Q: What is the target, and how does the starting design sit on it?

A: The target is the bacterial UPF0145 protein JD79_02856, and the binder is a 72-residue minibinder. All structures and outcomes here are computed, with none measured in an experiment.

Target: MLITTTNDVPGHRVEVVLGEVFGLTVRSRHAGAQIGAAMKSLTGGELKGLTKNLEESRQEALGRLTAAAEAAGADAVLAMRFDTTEMGGTWSEVCAYGTACRLARL

Starting design: MSREERRKADREAIREFVQKRYERVDKSDPEEIERAIKVFEINKEGEEGYGGENSDILVDVLDEFIEKLKNQ

Predicted complex (target, then binder):
């Protein structure tokens, strides 16, 4: 699976546009916000845990995006973006999204 | 704000975000609808496997939109 942030791939043309694909995770912001506030009074081990959890959320979103693109029959995802949103004040969202397509060599 | 009010607000926010993804699906194209169902199911199954806080909300919302896609 080719995943790129660009709208084209050198040496290829878009043969078929298959639609949007996405990988979405939702994680409790209360845990993150509470850990953030508590870390001013706690050890650095918990702060490392927060950073690792954010990286794991991005990797999870990418994994779901990749699986979705494969299920859609794509060989590429173009214009891939991350969208990280804090919603309702209680959780964070990590979304990876893009345009699933099939490419042909020029 | 009470716990119940916070969960209600959380559900509305998640629902609004997932609805934006649903709105991008071309409902005039049966093959795009079928692919979209697979995309939403992959995300639902992934969140079920994670089992975190508010995973139940995201799973329920994704189920709601999967049903809407199937009823096109």
């Amino acid at each position: 699976m080719l995943i790129t942030t660009t709208n084209d791939v050198p040496g290829h043309r878009v043969e078929v546009v298959l639609g949007e694909v996405f990988g979405l995770t939702v994680r409790s912001r209360h845990a993150g916000a509470q850990i953030g506030a508590a870390m001013k009074s706690l050890t650095g081990g918990e702060l490392k845990g927060l950073t690792k959890n954010l990286e794991e959320s991005r990797q999870e979103a990418l994994g779901r995006l990749t699986a979705a693109a494969e299920a859609a029959g794509a060989d590429a995802v173009l214009a891939m973006r991350f969208d990280t949103t804090e919603m309702g004040g209680t959780w964070s969202e990590v979304c990876a999204y893009g345009t699933a397509c099939r490419l042909a060599r020029l | 704000m009470s716990r119940e009010e916070r969960r209600k607000a959380d559900r509305e926010a998640i629902r609004e975000f997932v609805q934006k993804r649903y709105e991008r699906v071309d409902k005039s194209d049966p093959e795009e609808i079928e692919r979209a169902i697979k995309v939403f199911e992959i995300n639902k199954e992934g969140e079920e496997g994670y089992g975190g806080e508010n995973s139940d909300i995201l799973v329920d919302v994704l189920d709601e939109f999967i049903e809407k896609l199937k009823n096109q």

The binder's first helix lies across the target's strands, with F17 against target L24, E93 and C95, and R21 and R24 forming salt bridges to target E20. Its second helix spans a strand and a helix of the target: binder N43 hydrogen-bonds to the backbone of target F22 and L24, while binder E47 pairs with target R27 and R64. From the third helix, L58 rests on target L24 and V26. Each trial changes the template, meaning the best design so far.

Q: The first trial is I42->V. What's the predicted effect on binding?

A: Positive. Both side chains lie against target A67 and A68 from the binder's second helix, so the contacts don't explain the gain. Valine is one carbon smaller and may fit this flat patch more comfortably. V42 enters the template.

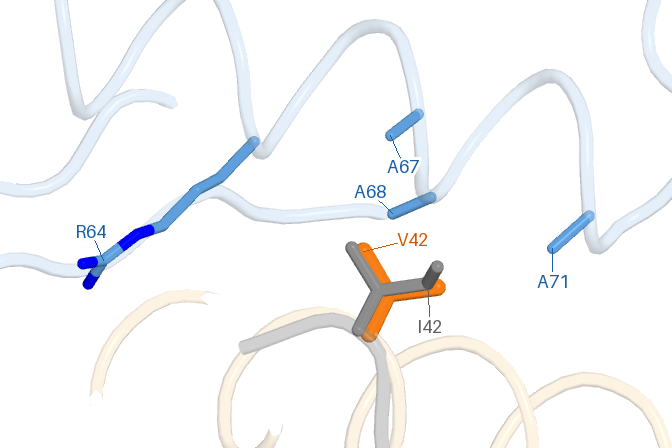
Binder I42->V beside target R64, A67, A68 and A71, with the old side chain gray, the new one orange and target residues blue. Throughout, dashed lines are the polar contacts of just the one model drawn; a bond that most other predictions lack is treated as absent in the text.

Q: Characterise the modelled binding outcome of R35->V.

A: Essentially unchanged. In the second helix, arginine hydrogen-bonds to the backbone of target L18 and leans on L18 and A72. Valine loses the bond but keeps both nonpolar contacts, while binder D10 gains a hydrogen bond to target W91. The arginine's bond seems dispensable, or its loss is offset. The template keeps R35.

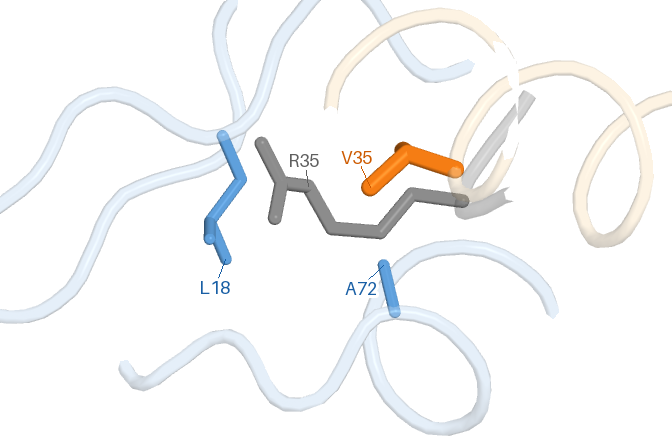
Binder R35->V beside target L18 and A72.

Q: True or false: Y22->F strengthens predicted binding.

A: False; it stays about the same. This first-helix position makes no consistent contact with the target as either residue, so removing the hydroxyl probably has little to act on. The substitution is not adopted here.

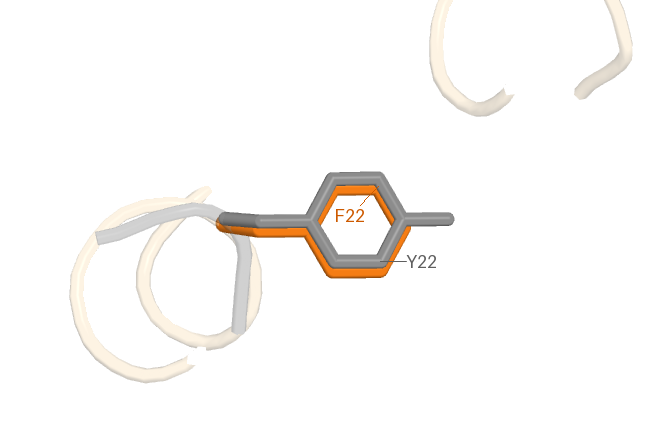
Binder Y22->F, with no target residue near enough to be drawn.

Q: Describe the change in predicted affinity when Y22->F comes with N54->L.

A: It rises. Binder position 22 still sits clear of the target. In the third helix, N54 only grazes target V26, whereas leucine settles against target S28 and W91, and binder D10 and A13 also gain contact with W91. Since Y22->F alone is neutral, leucine is the likely cause, offering a nonpolar surface to the tryptophan ring. Both substitutions join the template.

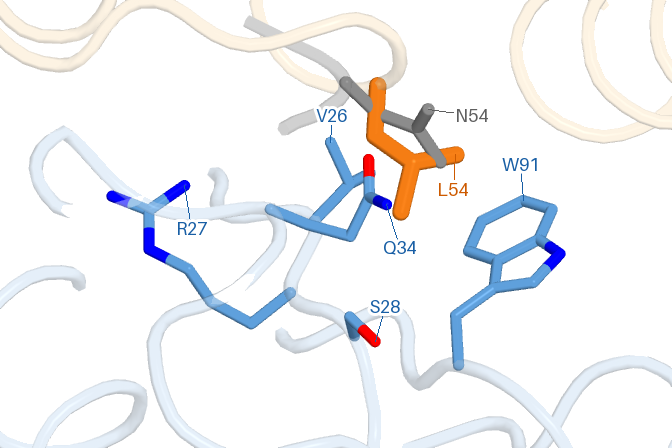
Binder N54->L near target V26, S28 and W91.

Q: What do E47->Q and L54->F together do to predicted binding?

A: The effect is strongly negative, and the binder adopts a different pose. Binder E47 has salt bridges to target R27 and R64; neutral glutamine retains just a hydrogen bond and packing with R64. Binder position 54 leaves target S28 and W91 for L24, T25, V26 and R64. Lost charge pairing, the larger ring or both could be responsible. Neither is kept.

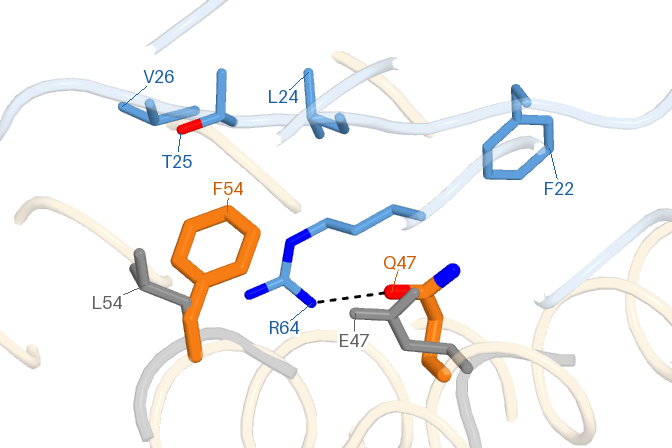
Binder E47->Q and L54->F near target L24, T25, V26 and R64, with the old binder laid onto the new pose.

Q: How would you characterise the computed outcome of V42->I with L54->N?

A: Impaired binding. Binder I42 touches the same target alanines as valine, while N54 keeps target W91 but loses S28. Binder A13 and I14 also lose W91, although E53 gains it. Undoing both earlier gains at once agrees with those trials without showing which matters more. The template stands.

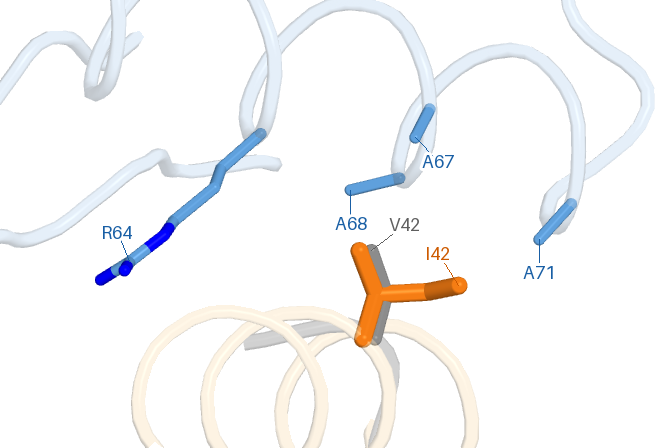
Binder V42->I beside target R64, A67, A68 and A71.

Q: True or false: Y50->R is expected to strengthen binding.

A: False; predicted binding barely moves. This loop tyrosine lies against target R27 and hydrogen-bonds to target E60. Arginine gives up the R27 contact and forms a salt bridge with E60, apparently an even trade. Y50 stays.

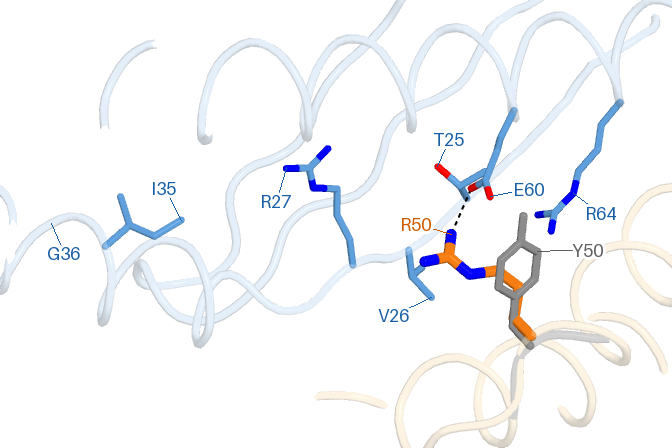
Binder Y50->R near target R27, E60 and R64.

Q: How does predicted affinity respond to V39->Y?

A: It falls sharply. Valine, in the second helix, nestles among target V21, F22 and A68. Tyrosine keeps those neighbours and adds a hydrogen bond to the backbone of target E20, yet binder I14, F17 and R21 each lose a contact. The ring may be too bulky here, disturbing the first helix's fit. V39 stays.

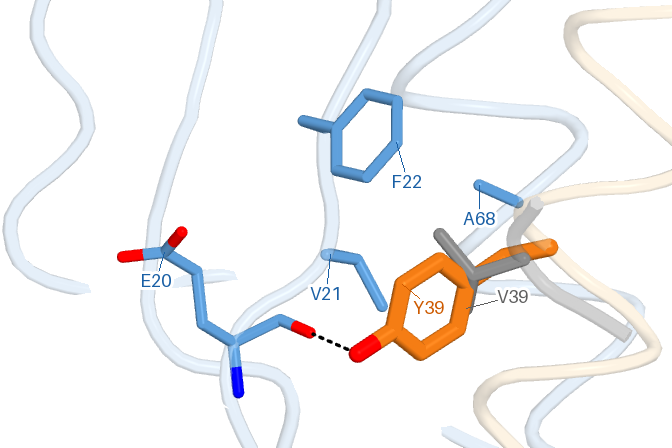
Binder V39->Y among target E20, V21, F22 and A68.

Q: What's the predicted effect of N43->W with Y50->K?

A: Strongly negative. The pair yields no reliable pose, so the new contacts can't be described. In the template, binder N43 bonds to the backbone of target F22 and L24, and binder Y50 meets target R27 and E60. Tryptophan cannot reproduce the amide's bonding pattern, and position 50 tolerates arginine, so N43->W is the likelier cause, though it isn't tested alone. Both are discarded.

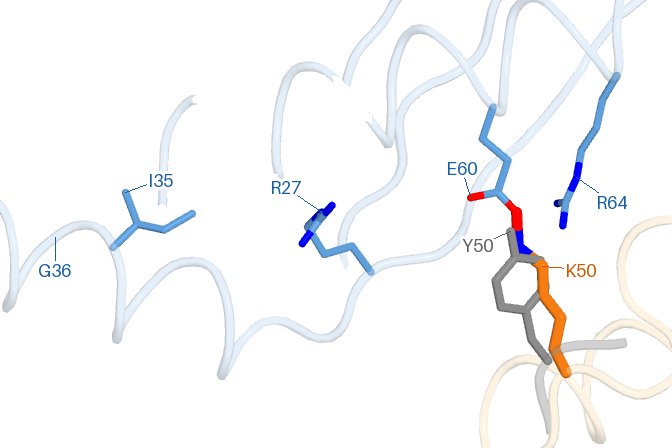
Binder Y50->K near target R27, E60 and R64.

Q: Characterise predicted binding after R21->K.

A: Much the same. Lysine preserves this first-helix position's salt bridge with target E20 and its contact with target F22, but no longer reaches C95 or Y97. That suggests the positive charge and nearer contacts suffice. The template keeps R21.

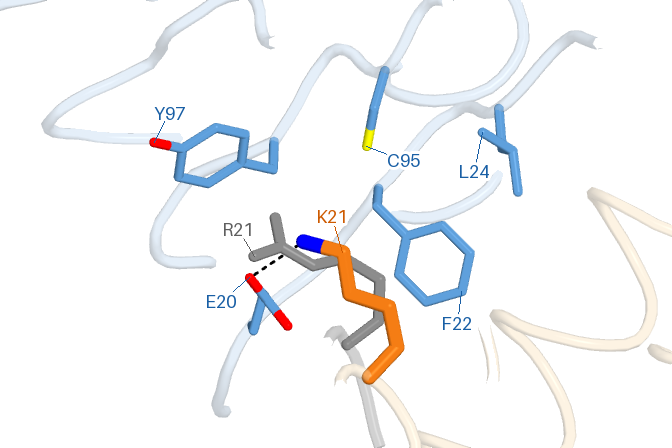
Binder R21->K near target E20, F22, C95 and Y97.

Q: True or false: L62->F strengthens modelled binding.

A: True, predicted binding improves. Leucine in the third helix only brushes target L24, while phenylalanine reaches target F22, plausibly adding favorable aromatic packing. Binder F17 also shifts from target L24, V94 and C95 toward T85, M87 and W91, which may contribute. F62 enters the template.

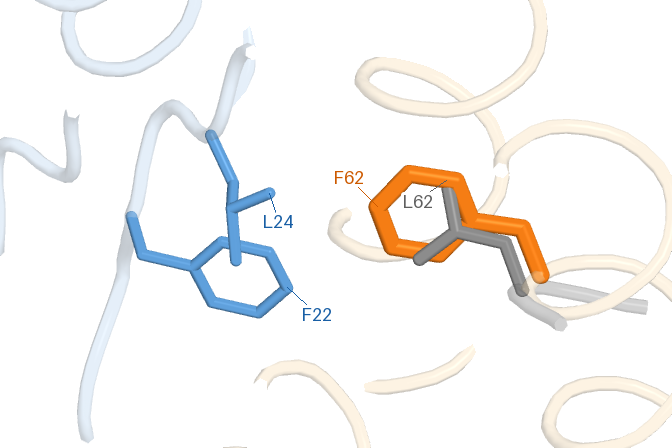
Binder L62->F beside target F22 and L24.

Q: Describe what F17->I does to predicted affinity.

A: It holds steady. Isoleucine keeps the ring's contacts with target T85, W91 and E93 but loses M87, which binder A13 picks up. A sizeable nonpolar side chain seems sufficient here, aromatic or not. The template retains F17.

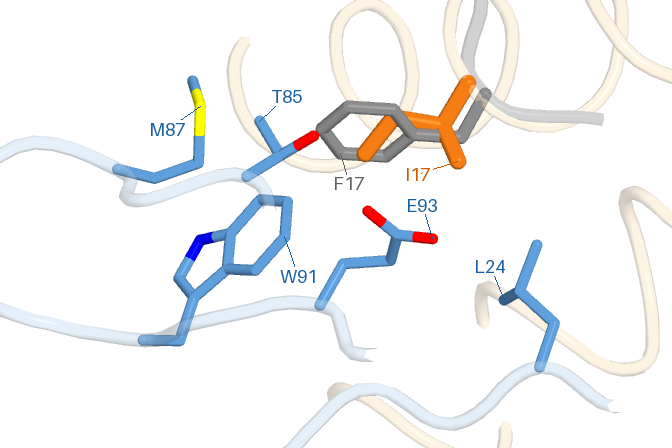
Binder F17->I near target T85, M87, W91 and E93.

Q: What's the predicted effect of F40->Y with Y50->F?

A: Negative. Binder position 40, in the second helix, touches target F22 either way. Binder F50 lies against target R27 and E60 but lacks tyrosine's hydrogen bond to R27. The cost could come from removing that hydroxyl or from adding one in a nonpolar setting at position 40. Neither is carried forward.

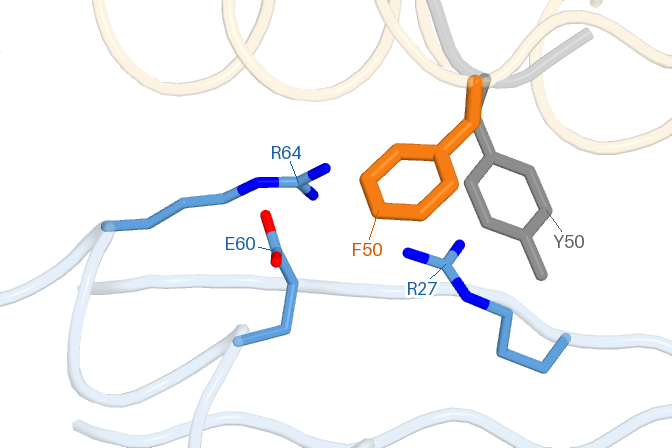
Binder Y50->F near target R27, E60 and R64.

Q: Characterise the modelled outcome of D10->F with N43->Q.

A: Severely impaired binding. In the first helix, F10 loses aspartate's hydrogen bond to target W91 and lies against V26 and W91, while binder I14 loses both of those partners. Binder Q43 keeps the bonds to the backbone of target F22 and L24, but is longer. The ring may displace I14, or glutamine may alter the spacing; the trial can't separate them. The template is unchanged.

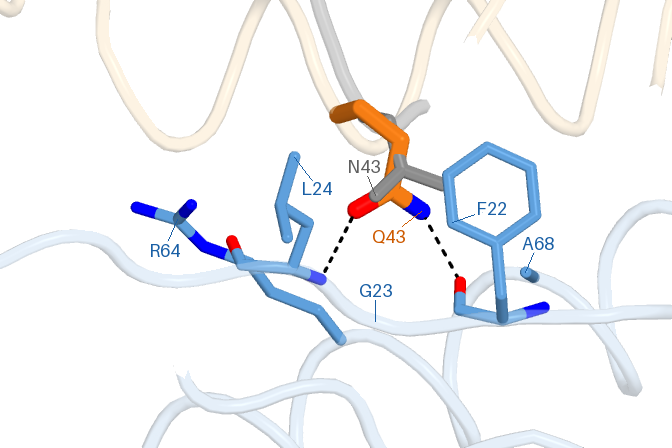
Binder N43->Q near target F22, G23 and L24.

Q: True or false: F17->I with R24->H strengthens predicted binding.

A: False; it is essentially level. Binder I17 again drops target M87 and keeps its other partners. Histidine at binder position 24, in the first helix, replaces the salt bridge to target E20 with a hydrogen bond. As F17->I alone is neutral, this salt bridge seems replaceable, perhaps because binder R21 also pairs with E20. Neither substitution is adopted.

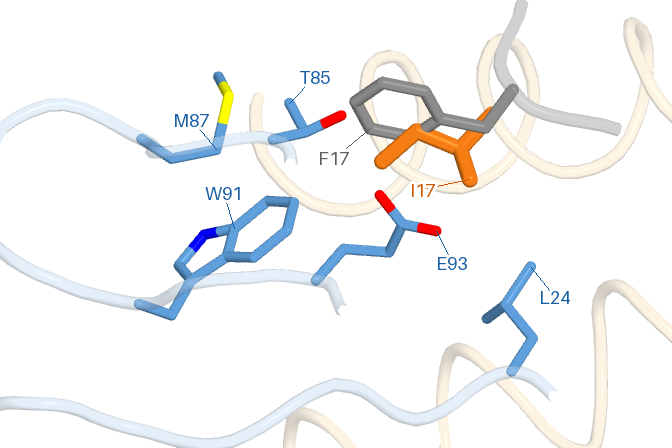
Binder F17->I near target L24, T85, M87, W91 and E93.

Q: What change in predicted affinity follows A13->V?

A: Hardly any. Alanine in the first helix touches target W91. Valine also reaches target M87, but binder F17 loses that residue, so the contact seems merely to change hands. A13 stays.

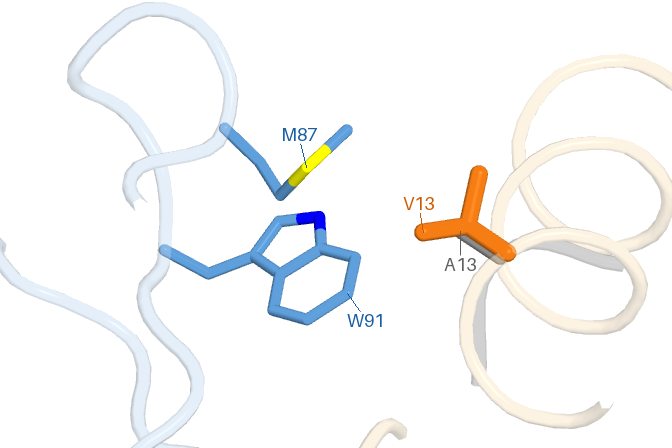
Binder A13->V beside target M87 and W91.

Q: Which design is best overall?

A: The template carrying Y22->F, I42->V, N54->L and L62->F. Its modelled interface is confident, and it is predicted to bind far better than the starting design.

Final design: MSREERRKADREAIREFVQKRFERVDKSDPEEIERAIKVFEVNKEGEEGYGGELSDILVDVFDEFIEKLKNQ

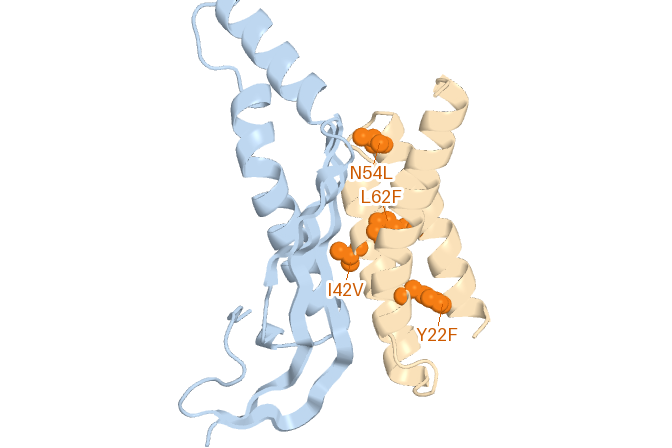
The whole final complex, with the target pale blue, the binder pale orange and side chains that differ from the start as orange spheres.

Q: What does this target want from a binder?

A: The predictions favor nonpolar side chains sized to each patch: valine at binder positions 39 and 42 against the target helix's alanines, leucine at 54 against target W91, and phenylalanine at 62 against target F22. Binder position 17 covers the strands about equally well with phenylalanine or isoleucine.

They also favor keeping the binder's polar contacts: N43 to the target's strand backbone, E47 to target R27 and R64, D10 to target W91, and a positive charge at 21 facing target E20. The evidence for N43, E47 and D10 comes only from paired substitutions. Binder positions 13, 22, 24 and 35 tolerate the alternatives tried, and 50 accepts arginine.

Avoid tyrosine at binder position 39, and be wary of large rings at 10, 43 and 54 or of swapping the hydroxyl from 50 to 40. An extra contact helps little if it pushes other parts of the binder out of place.